Minibinder variants against ribosomal RNA large subunit methyltransferase E

The target was ribosomal RNA large subunit methyltransferase E from Thermoplasma.

Target sequence: MTGDRRDEYYWKAKKEQLRSRAAFKLEFLLDRYRVVRKGDAVIEIGSSPGGWTQVLNSLARKIISIDLQEMEEIAGVRFIRCDIFKETIFDDIDRALREEGIEKVDDVVSDAMAKVSGIPSRDHAVSYQIGQRVMEIAVRYLRNGGNVLLKQFQGDMTNDFIAIWRKNFSSYKISKPPASRGSSSEIYIMFFGFKAP

Starting binder sequence: DTEELFAILEKMFDIVDQFLPYKGDPEVQRLIKLQFQFMDKFRAYMKSKDPKEREKLYNEAMKLNKEFQKLAKKLSQ

Modelled complex:
């Protein structure tokens, strides 16, 4: 019992650290690249525990947040609890946009990641699959000229991922935060200026 | 410079992770507080356009890093 309580305390503290670090990294990316601008309407994928959501909310006029896990209600945020791989996600997003009076969004951002396994090739493959689905959602809902920001664990398929999706955009950038221990495969991919087909 | 401060912050994250199981310890709480104080100074540095203010904020951030590293070394013993 005492060990279980200490484990909960530890995981709460860990969650708070991860939330704060995610928020800070997004602030850095927004300051440097301005991928999301004031007044934008945003779809945020992988919003729990809300680190990115709070930063975006100070900037965006409306956020449609999507996650499998519940998130505390936040004014200005429309939350969808759904698995992005289910086809029902499109019905849910369509409904949210209609009810908010939004035809297309300015940006799609994703900090989504499955549980890290510690096996680099597996973690990369999962992040690639998530990235593909994020981009499928993005190209459906972005306005012409809109932007994407997503996290990926870099690997063998990252160049193919960029080659596929850069064709729909005017430009792209990759940000690799400096590694402080061992190898880090975490990158942030940004696509600018969506060109609707 | 912004890249230097970011590299320092990532090292702080790694160090704090080692001590999170001991968050109940007041000195570990102080270590975490120093990390957030550094983040506050770094955030202000990124937003400032005044060279004199930027230099002051950079120096304050570096002082917080020095205090953080000293405390981290003490806690590792």
């Amino acid at each position: 019992m005492t060990g279980d309580r200490r484990d909960e305390y530890y995981w709460k503290a860990k969650k708070e650290q991860l939330r704060s670090r995610a928020a800070f990294k997004l602030e850095f990316l927004l300051d440097r690249y301005r991928v999301v601008r004031k007044g934008d309407a945003v779809i945020e994928i992988g919003s729990s525990p809300g680190g990115w959501t709070q930063v975006l909310n100070s900037l965006a006029r409306k956020i449609i947040s999507i996650d499998l896990q519940e998130m505390e209600e936040i004014a200005g945020v429309r939350f969808i609890r759904c698995d992005i791989f289910k086809e029902t996600i499109f019905d849910d997003i369509d409904r949210a946009l209609r009810e908010e009076g939004i035809e297309k969004v300015d940006d799609v951002v994703s900090d989504a990641m499955a549980k890290v396994s510690g096996i680099p090739s597996r973690d990369h493959a999962v992040s690639y699959q998530i990235g593909q689905r994020v981009m499928e959602i993005a190209v459906r809902y972005l306005r012409n000229g809109g932007n994407v920001l997503l996290k990926q664990f870099q690997g063998d398929m990252t160049n193919d991922f960029i080659a596929i999706w850069r064709k729909n955009f005017s430009s792209y950038k990759i940000s690799k935060p400096p590694a402080s221990r061992g190898s880090s495969s975490e990158i942030y991919i940004m696509f600018f200026g969506f060109k609707a087909p | 410079d912004t890249e230097e401060l970011f590299a320092i912050l990532e090292k702080m994250f790694d160090i704090v992770d080692q001590f999170l199981p001991y968050k109940g310890d007041p000195e570990v709480q102080r270590l975490i507080k120093l990390q957030f104080q550094f983040m506050d100074k770094f955030r202000a540095y990124m937003k400032s356009k005044d060279p004199k203010e930027r230099e002051k904020l950079y120096n304050e951030a570096m002082k917080l890093n020095k205090e953080f590293q000293k405390l981290a070394k003490k806690l590792s013993q």

All structures and outcomes described here were predicted, with no affinity measurements behind them.

The first variant made two edits in the binder's second helix, Q35L/M39Q, and the modelled interface deteriorated. Binder Q35 had donated or accepted a hydrogen bond at target Q17, which a leucine side chain cannot do, and L35 found no lasting partner. Binder Q39 stayed against target F24, as the methionine had, and added a hydrogen bond to target S20. Either edit could have caused the decline. The starting design remained the parent sequence.

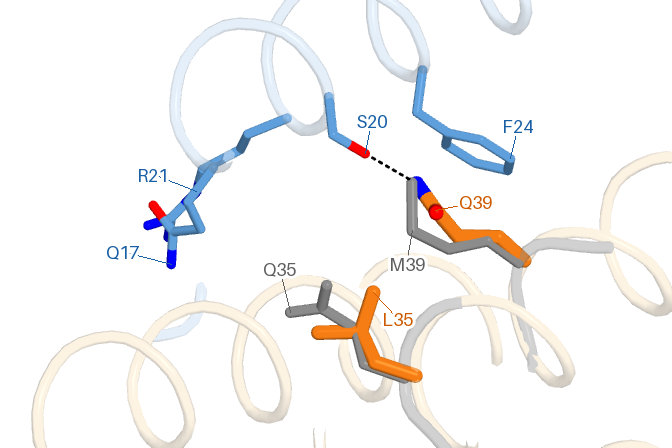
Q35L/M39Q is shown with the old side chains in gray, the new ones in orange, and target Q17, S20, R21 and F24 in blue. In every panel, a dashed line is a polar contact in that particular model; the text counts only contacts that most of the models share.

With E10M, in the first helix, the modelled interface improved. The glutamate had only grazed target K25, P177, P178 and S180, whereas the methionine lay against target R21. That arginine switched its salt bridge from binder D17 to D14, and binder F13 gave up a backbone hydrogen bond to it while settling against target Q17 and S20. A flexible nonpolar side chain may have suited the arginine's hydrocarbon stem while leaving its charged tip free to pair. This variant became the parent sequence.

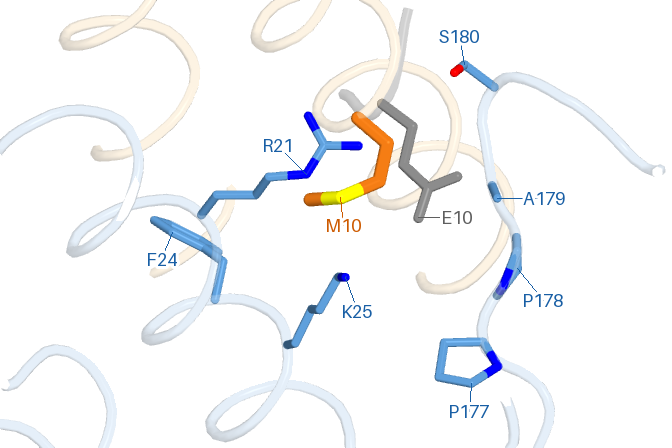
E10M is shown with target R21, F24, K25 and the stretch from P177 to S180.

K23A, in the loop after the first helix, improved the modelled interface and was carried forward. The lysine had rested on target A13, having already lost its salt bridge to target E16 when E10M came in. The alanine met target Y9 instead. Elsewhere, binder M39 gained contact with target S20, and binder D17 lost its salt bridge to target K14. A small methyl group may have fitted this edge of the site better than a long, unpaired lysine.

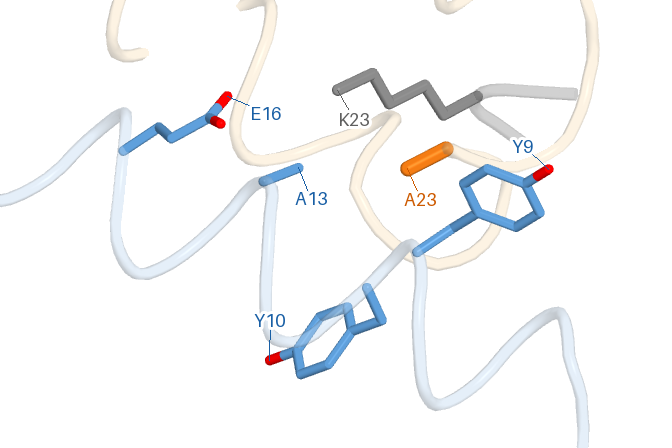
K23A is shown beside target Y9, Y10, A13 and E16.

The modelled interface was essentially unchanged by E3A/P21A. Binder E3 had lain against target F28 and formed a salt bridge with target R32, while binder P21, in the loop, had leaned on target Y10. Both alanines made only glancing contact. The original interactions therefore seemed dispensable, perhaps because they lay at the ends of the site, where water competes well for charged groups. Neither edit was kept.

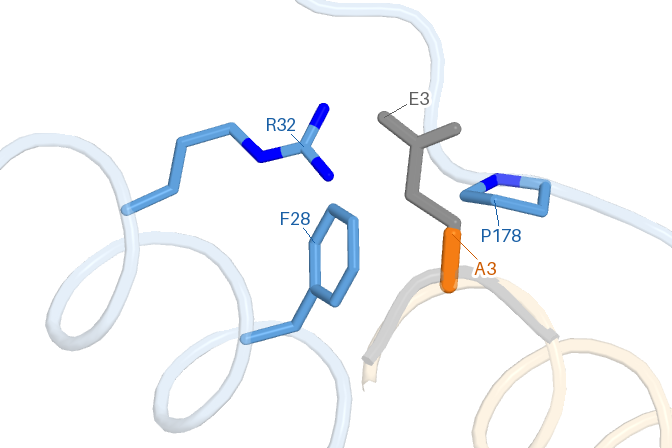
E3A is shown with target F28, R32 and P178.

K11H, in the first helix, left the modelled interface about where it was. The histidine rested against target S180, a loop residue that the lysine had only brushed. Closer contact with this small polar side chain brought no evident benefit, and the parent sequence kept its lysine.

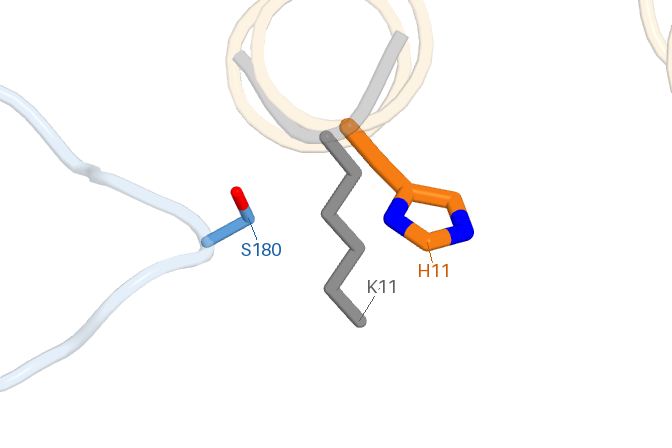
K11H is shown next to target S180.

At the same position, K11T made no appreciable difference to the modelled interface. The short threonine had no persistent contact with the target, and binder P21 also came away from target Y10. With lysine, histidine and threonine faring alike, binder position 11 appeared to contribute little. The edit was set aside.

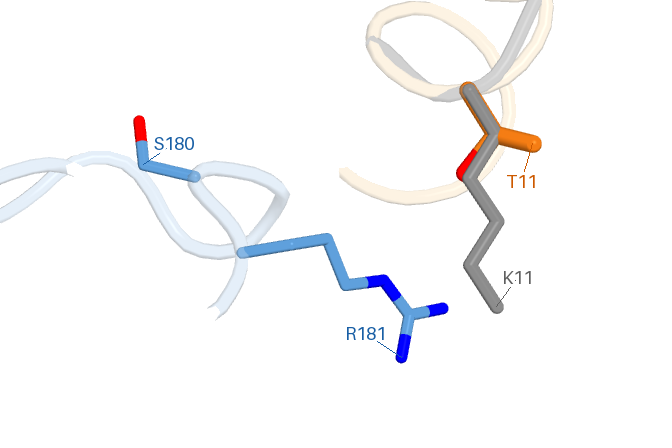
K11T is shown with target S180 and R181.

The next variant carried L20V/F42L, and the modelled interface held steady. At the end of the first helix, valine reached the same target residues as leucine had, namely Y10, A13 and K14. In the second helix, binder L42 still met target F24. Contacts from binder T2 to target F28 and from binder F6 to target P177 lapsed without a net cost. Smaller nonpolar side chains seemed adequate at both edited positions, but the parent sequence stayed as it was.

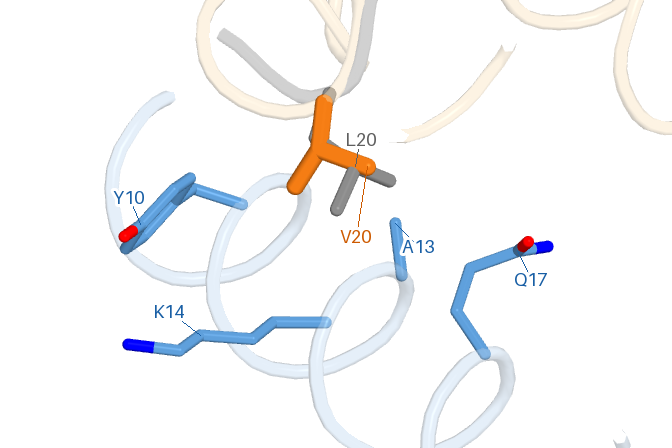
L20V is shown among target Y10, A13, K14 and Q17.

Under Q35F, the modelled interface deteriorated sharply. The hydrogen bond from binder Q35 to target Q17 disappeared, and the phenylalanine made no stable contact in its place. The effects spread: binder V16 left target Q17 and binder D14 lost a hydrogen bond to target S180, while binder M10 and Q29 picked up target A179 and Y9, respectively. This suggested that the bulky ring had shifted the binder as well as removing a polar link. Both variants with a nonpolar residue at position 35 had lost that link and fared worse, and the glutamine was retained.

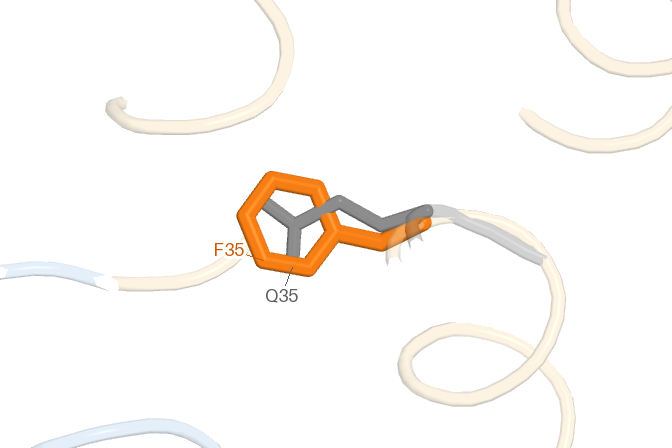
Q35F is shown with the old binder laid onto the new pose and no target residue near enough to draw.

M39V caused the modelled interface to deteriorate and was dropped. From the second helix, the methionine had spanned target S20 and F24, but valine reached only F24. A new contact between binder M10 and target K25 did not compensate. The short, branched valine probably lacked the reach to fill this space. Glutamine had touched both target residues in the first variant, though its own effect could not be separated from that of Q35L.

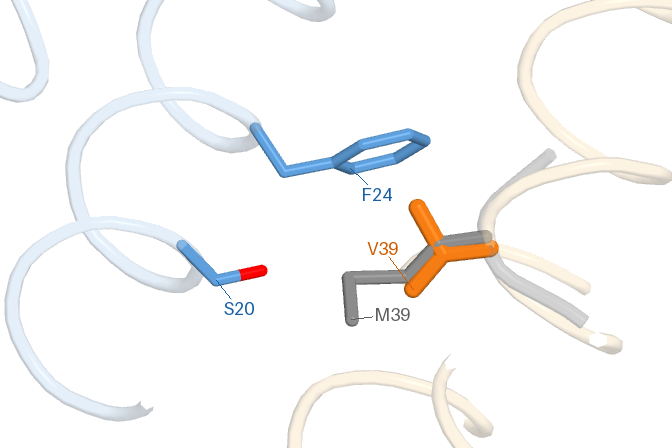
M39V is shown against target S20 and F24.

A7F, in the first helix, produced no clear change in the modelled interface. The alanine had scarcely reached target P178, while the phenylalanine lay across both P178 and A179. As with K11H, extra contact with this target loop brought no predicted advantage, and the edit was not adopted.

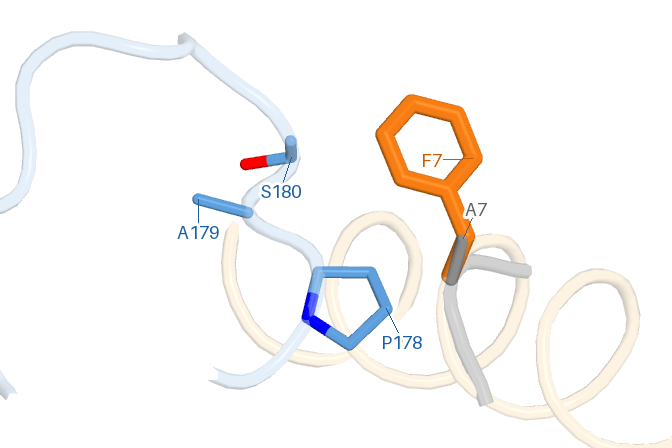
A7F is shown with target P178, A179 and S180.

When F6L/F42A removed an aromatic ring from each of the first two helices, the modelled interface improved. Binder L6 kept the phenylalanine's contacts with target F24, F28 and P178 but let go of K25 and P177. Binder A42 still touched target F24, and binder A7 now rested on target P178. The contacts alone did not explain the gain, although smaller side chains may have eased crowding around target F24. Neither edit was tried alone, so the credit belonged to the pair, and both entered the parent sequence.

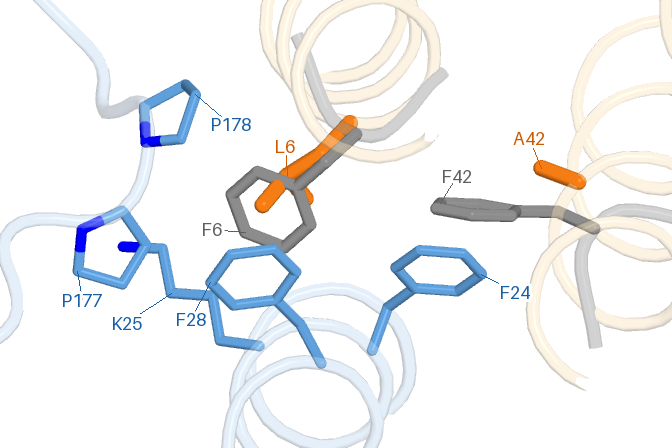
F6L/F42A is shown with target F24, K25, F28, P177 and P178.

The modelled interface deteriorated with L6M/F13Q, both in the first helix. Binder M6 held on to target F24 but lost F28 and P178. Binder F13 had covered target Q17, S20 and R21, whereas the glutamine touched only R21, adding a backbone hydrogen bond there. That arginine also lost its contact with binder M10 and moved its salt bridge from binder D14 back to D17. Thinner nonpolar coverage at either edited position could have been responsible, and both edits were discarded.

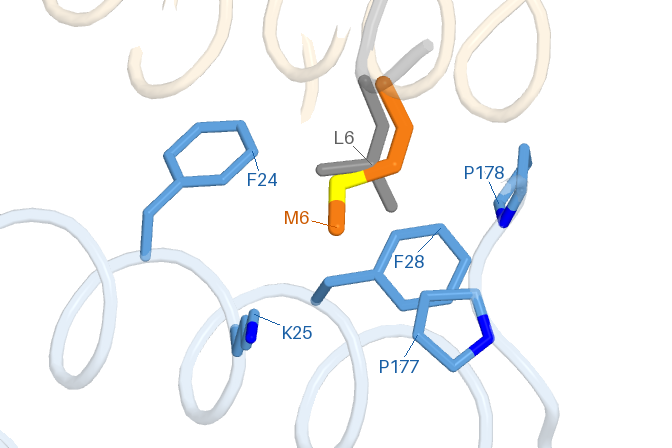
L6M is shown with target F24, K25, F28, P177 and P178.

After I32V, in the second helix, the modelled interface was much the same. The isoleucine had only skimmed target A13 and Q17, and the valine remained in faint contact with Q17. There was apparently little to lose by trimming a side chain so marginal to the site. The parent sequence kept I32.

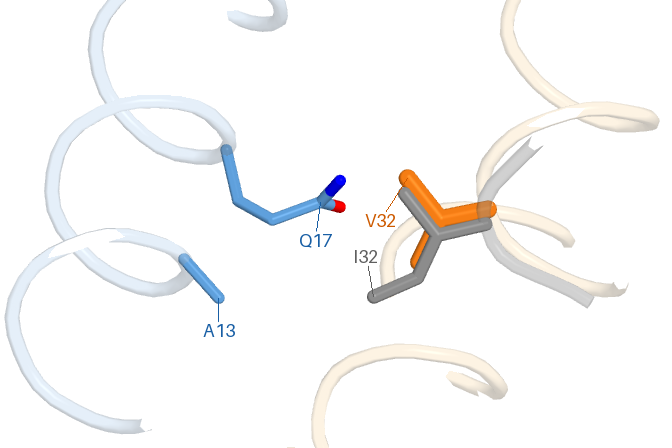
I32V is shown near target A13 and Q17.

M46Y, farther along the second helix, led the modelled interface to deteriorate. The methionine had nestled among target F24, E27, F28 and D31. Tyrosine kept all of these but E27, while binder E3 separated from target F28 and binder M10 from target R21. A rigid ring may have followed this surface less well than a flexible chain, disturbing the first helix in turn. The edit went no further.

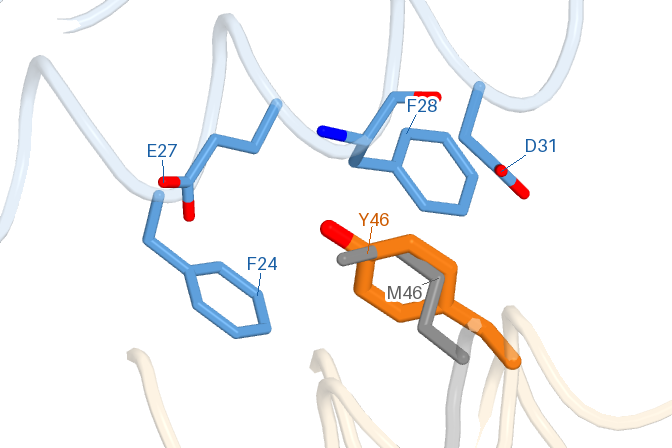
M46Y is shown among target F24, E27, F28 and D31.

With M46V, the modelled interface also deteriorated. Valine touched only target D31, losing E27 and the aromatic pair F24 and F28. Since both a larger and a smaller side chain had fared worse, the position seemed to need methionine's combination of length and flexibility. Binder M46 stayed in the parent sequence.

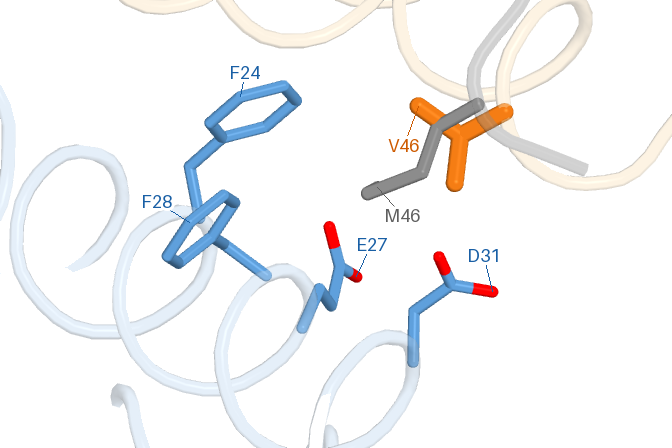
M46V is shown with target F24, E27, F28 and D31.

The loop edit G24S had a neutral effect on the modelled interface. Serine rested against target Y9, which the glycine had hardly reached. The binder's loop evidently tolerated a small side chain here, but the added contact gave no clear return and the edit was not kept.

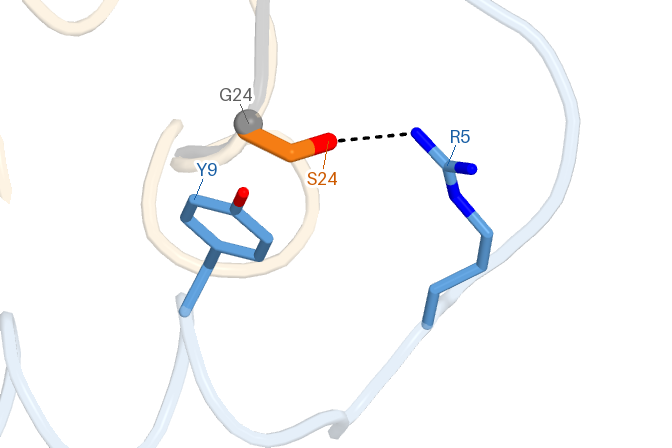
G24S is shown beside target R5 and Y9.

L9F/V16F placed two new rings on the first helix, and the modelled interface deteriorated. Binder F9 kept the leucine's contact with target F24 and added S20, while binder F16 met target Q17 as the valine had. Binder D14, however, traded its salt bridge with target R21 for a hydrogen bond to the backbone of target R181, and binder E3 and M10 gained contacts with the same target loop. The added bulk may have nudged the helix toward that loop at the expense of a more useful pairing. The two edits were not tested separately, and neither was retained.

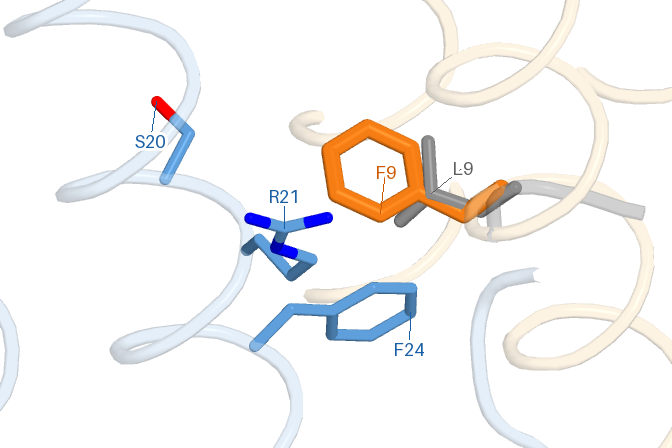
L9F is shown with target S20, R21 and F24.

In the A7L/M46N variant, the modelled interface deteriorated. Binder A7 had sat against target P178, but leucine only brushed P178, A179 and S180. Binder N46 gave up the methionine's contacts, apart from a faint one with target D31. Target F28 also lost binder T2 and E3, and target R21 lost binder M10 while gaining a salt bridge to binder D17. A short polar residue at position 46 was a plausible cause, given the other replacements there, though A7L may have contributed. The parent sequence was left unchanged.

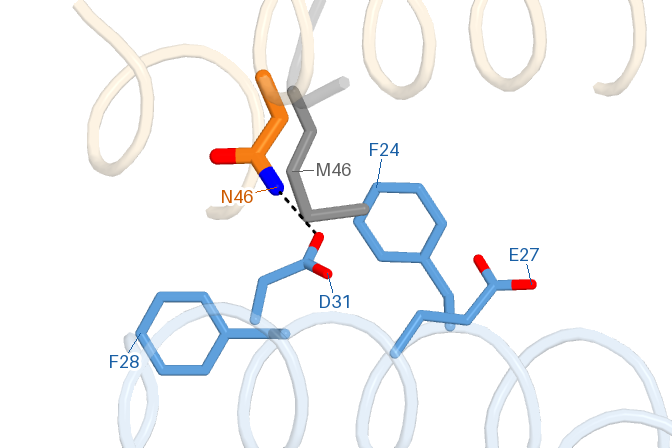
M46N is shown with target F24, E27, F28 and D31.

The best design overall carried F6L/E10M/K23A/F42A. Its interface was modelled with confidence and was greatly improved over that of the starting design.

Final binder sequence: DTEELLAILMKMFDIVDQFLPYAGDPEVQRLIKLQFQFMDKARAYMKSKDPKEREKLYNEAMKLNKEFQKLAKKLSQ

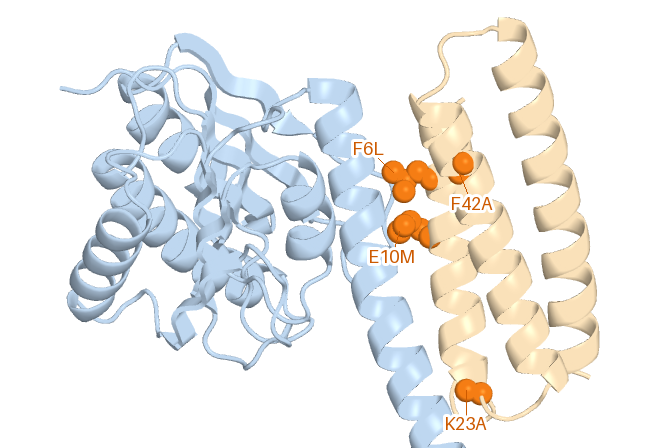
The whole final complex is shown with the target in pale blue, the binder in pale orange and the F6L/E10M/K23A/F42A side chains as orange spheres.

Taken together, the predictions favored a binder that covered target F24 and F28 with aliphatic side chains of well-matched size. Binder L6, L9, M39, A42 and M46 surrounded target F24, with binder R43 alongside forming a salt bridge to target E27. Methionine was preferred to valine at binder position 39 and to every replacement tried at 46, while leucine at 6 and alanine at 42 jointly did better than two phenylalanines. Around target R21, the favored arrangement had binder M10 and F13 supplying nonpolar contact and binder D14 supplying the opposite charge. The predictions also favored a glutamine at binder position 35, hydrogen bonded to target Q17, and a small alanine at position 23 beside target Y9.

The changes to avoid, on the same predictions, were an aromatic ring in place of binder Q35 above all, then a short side chain at 39 or 46 and a rigid ring at 46. The paired edits that enlarged binder positions 9 and 16, or made 13 polar while changing 6, were also disfavored, and both broke the salt bridge from binder D14 to target R21. Binder positions 3, 11, 20, 21, 24 and 32 tolerated the edits tried, and added contact with the target loop around P178 to S180 did not by itself strengthen predicted binding.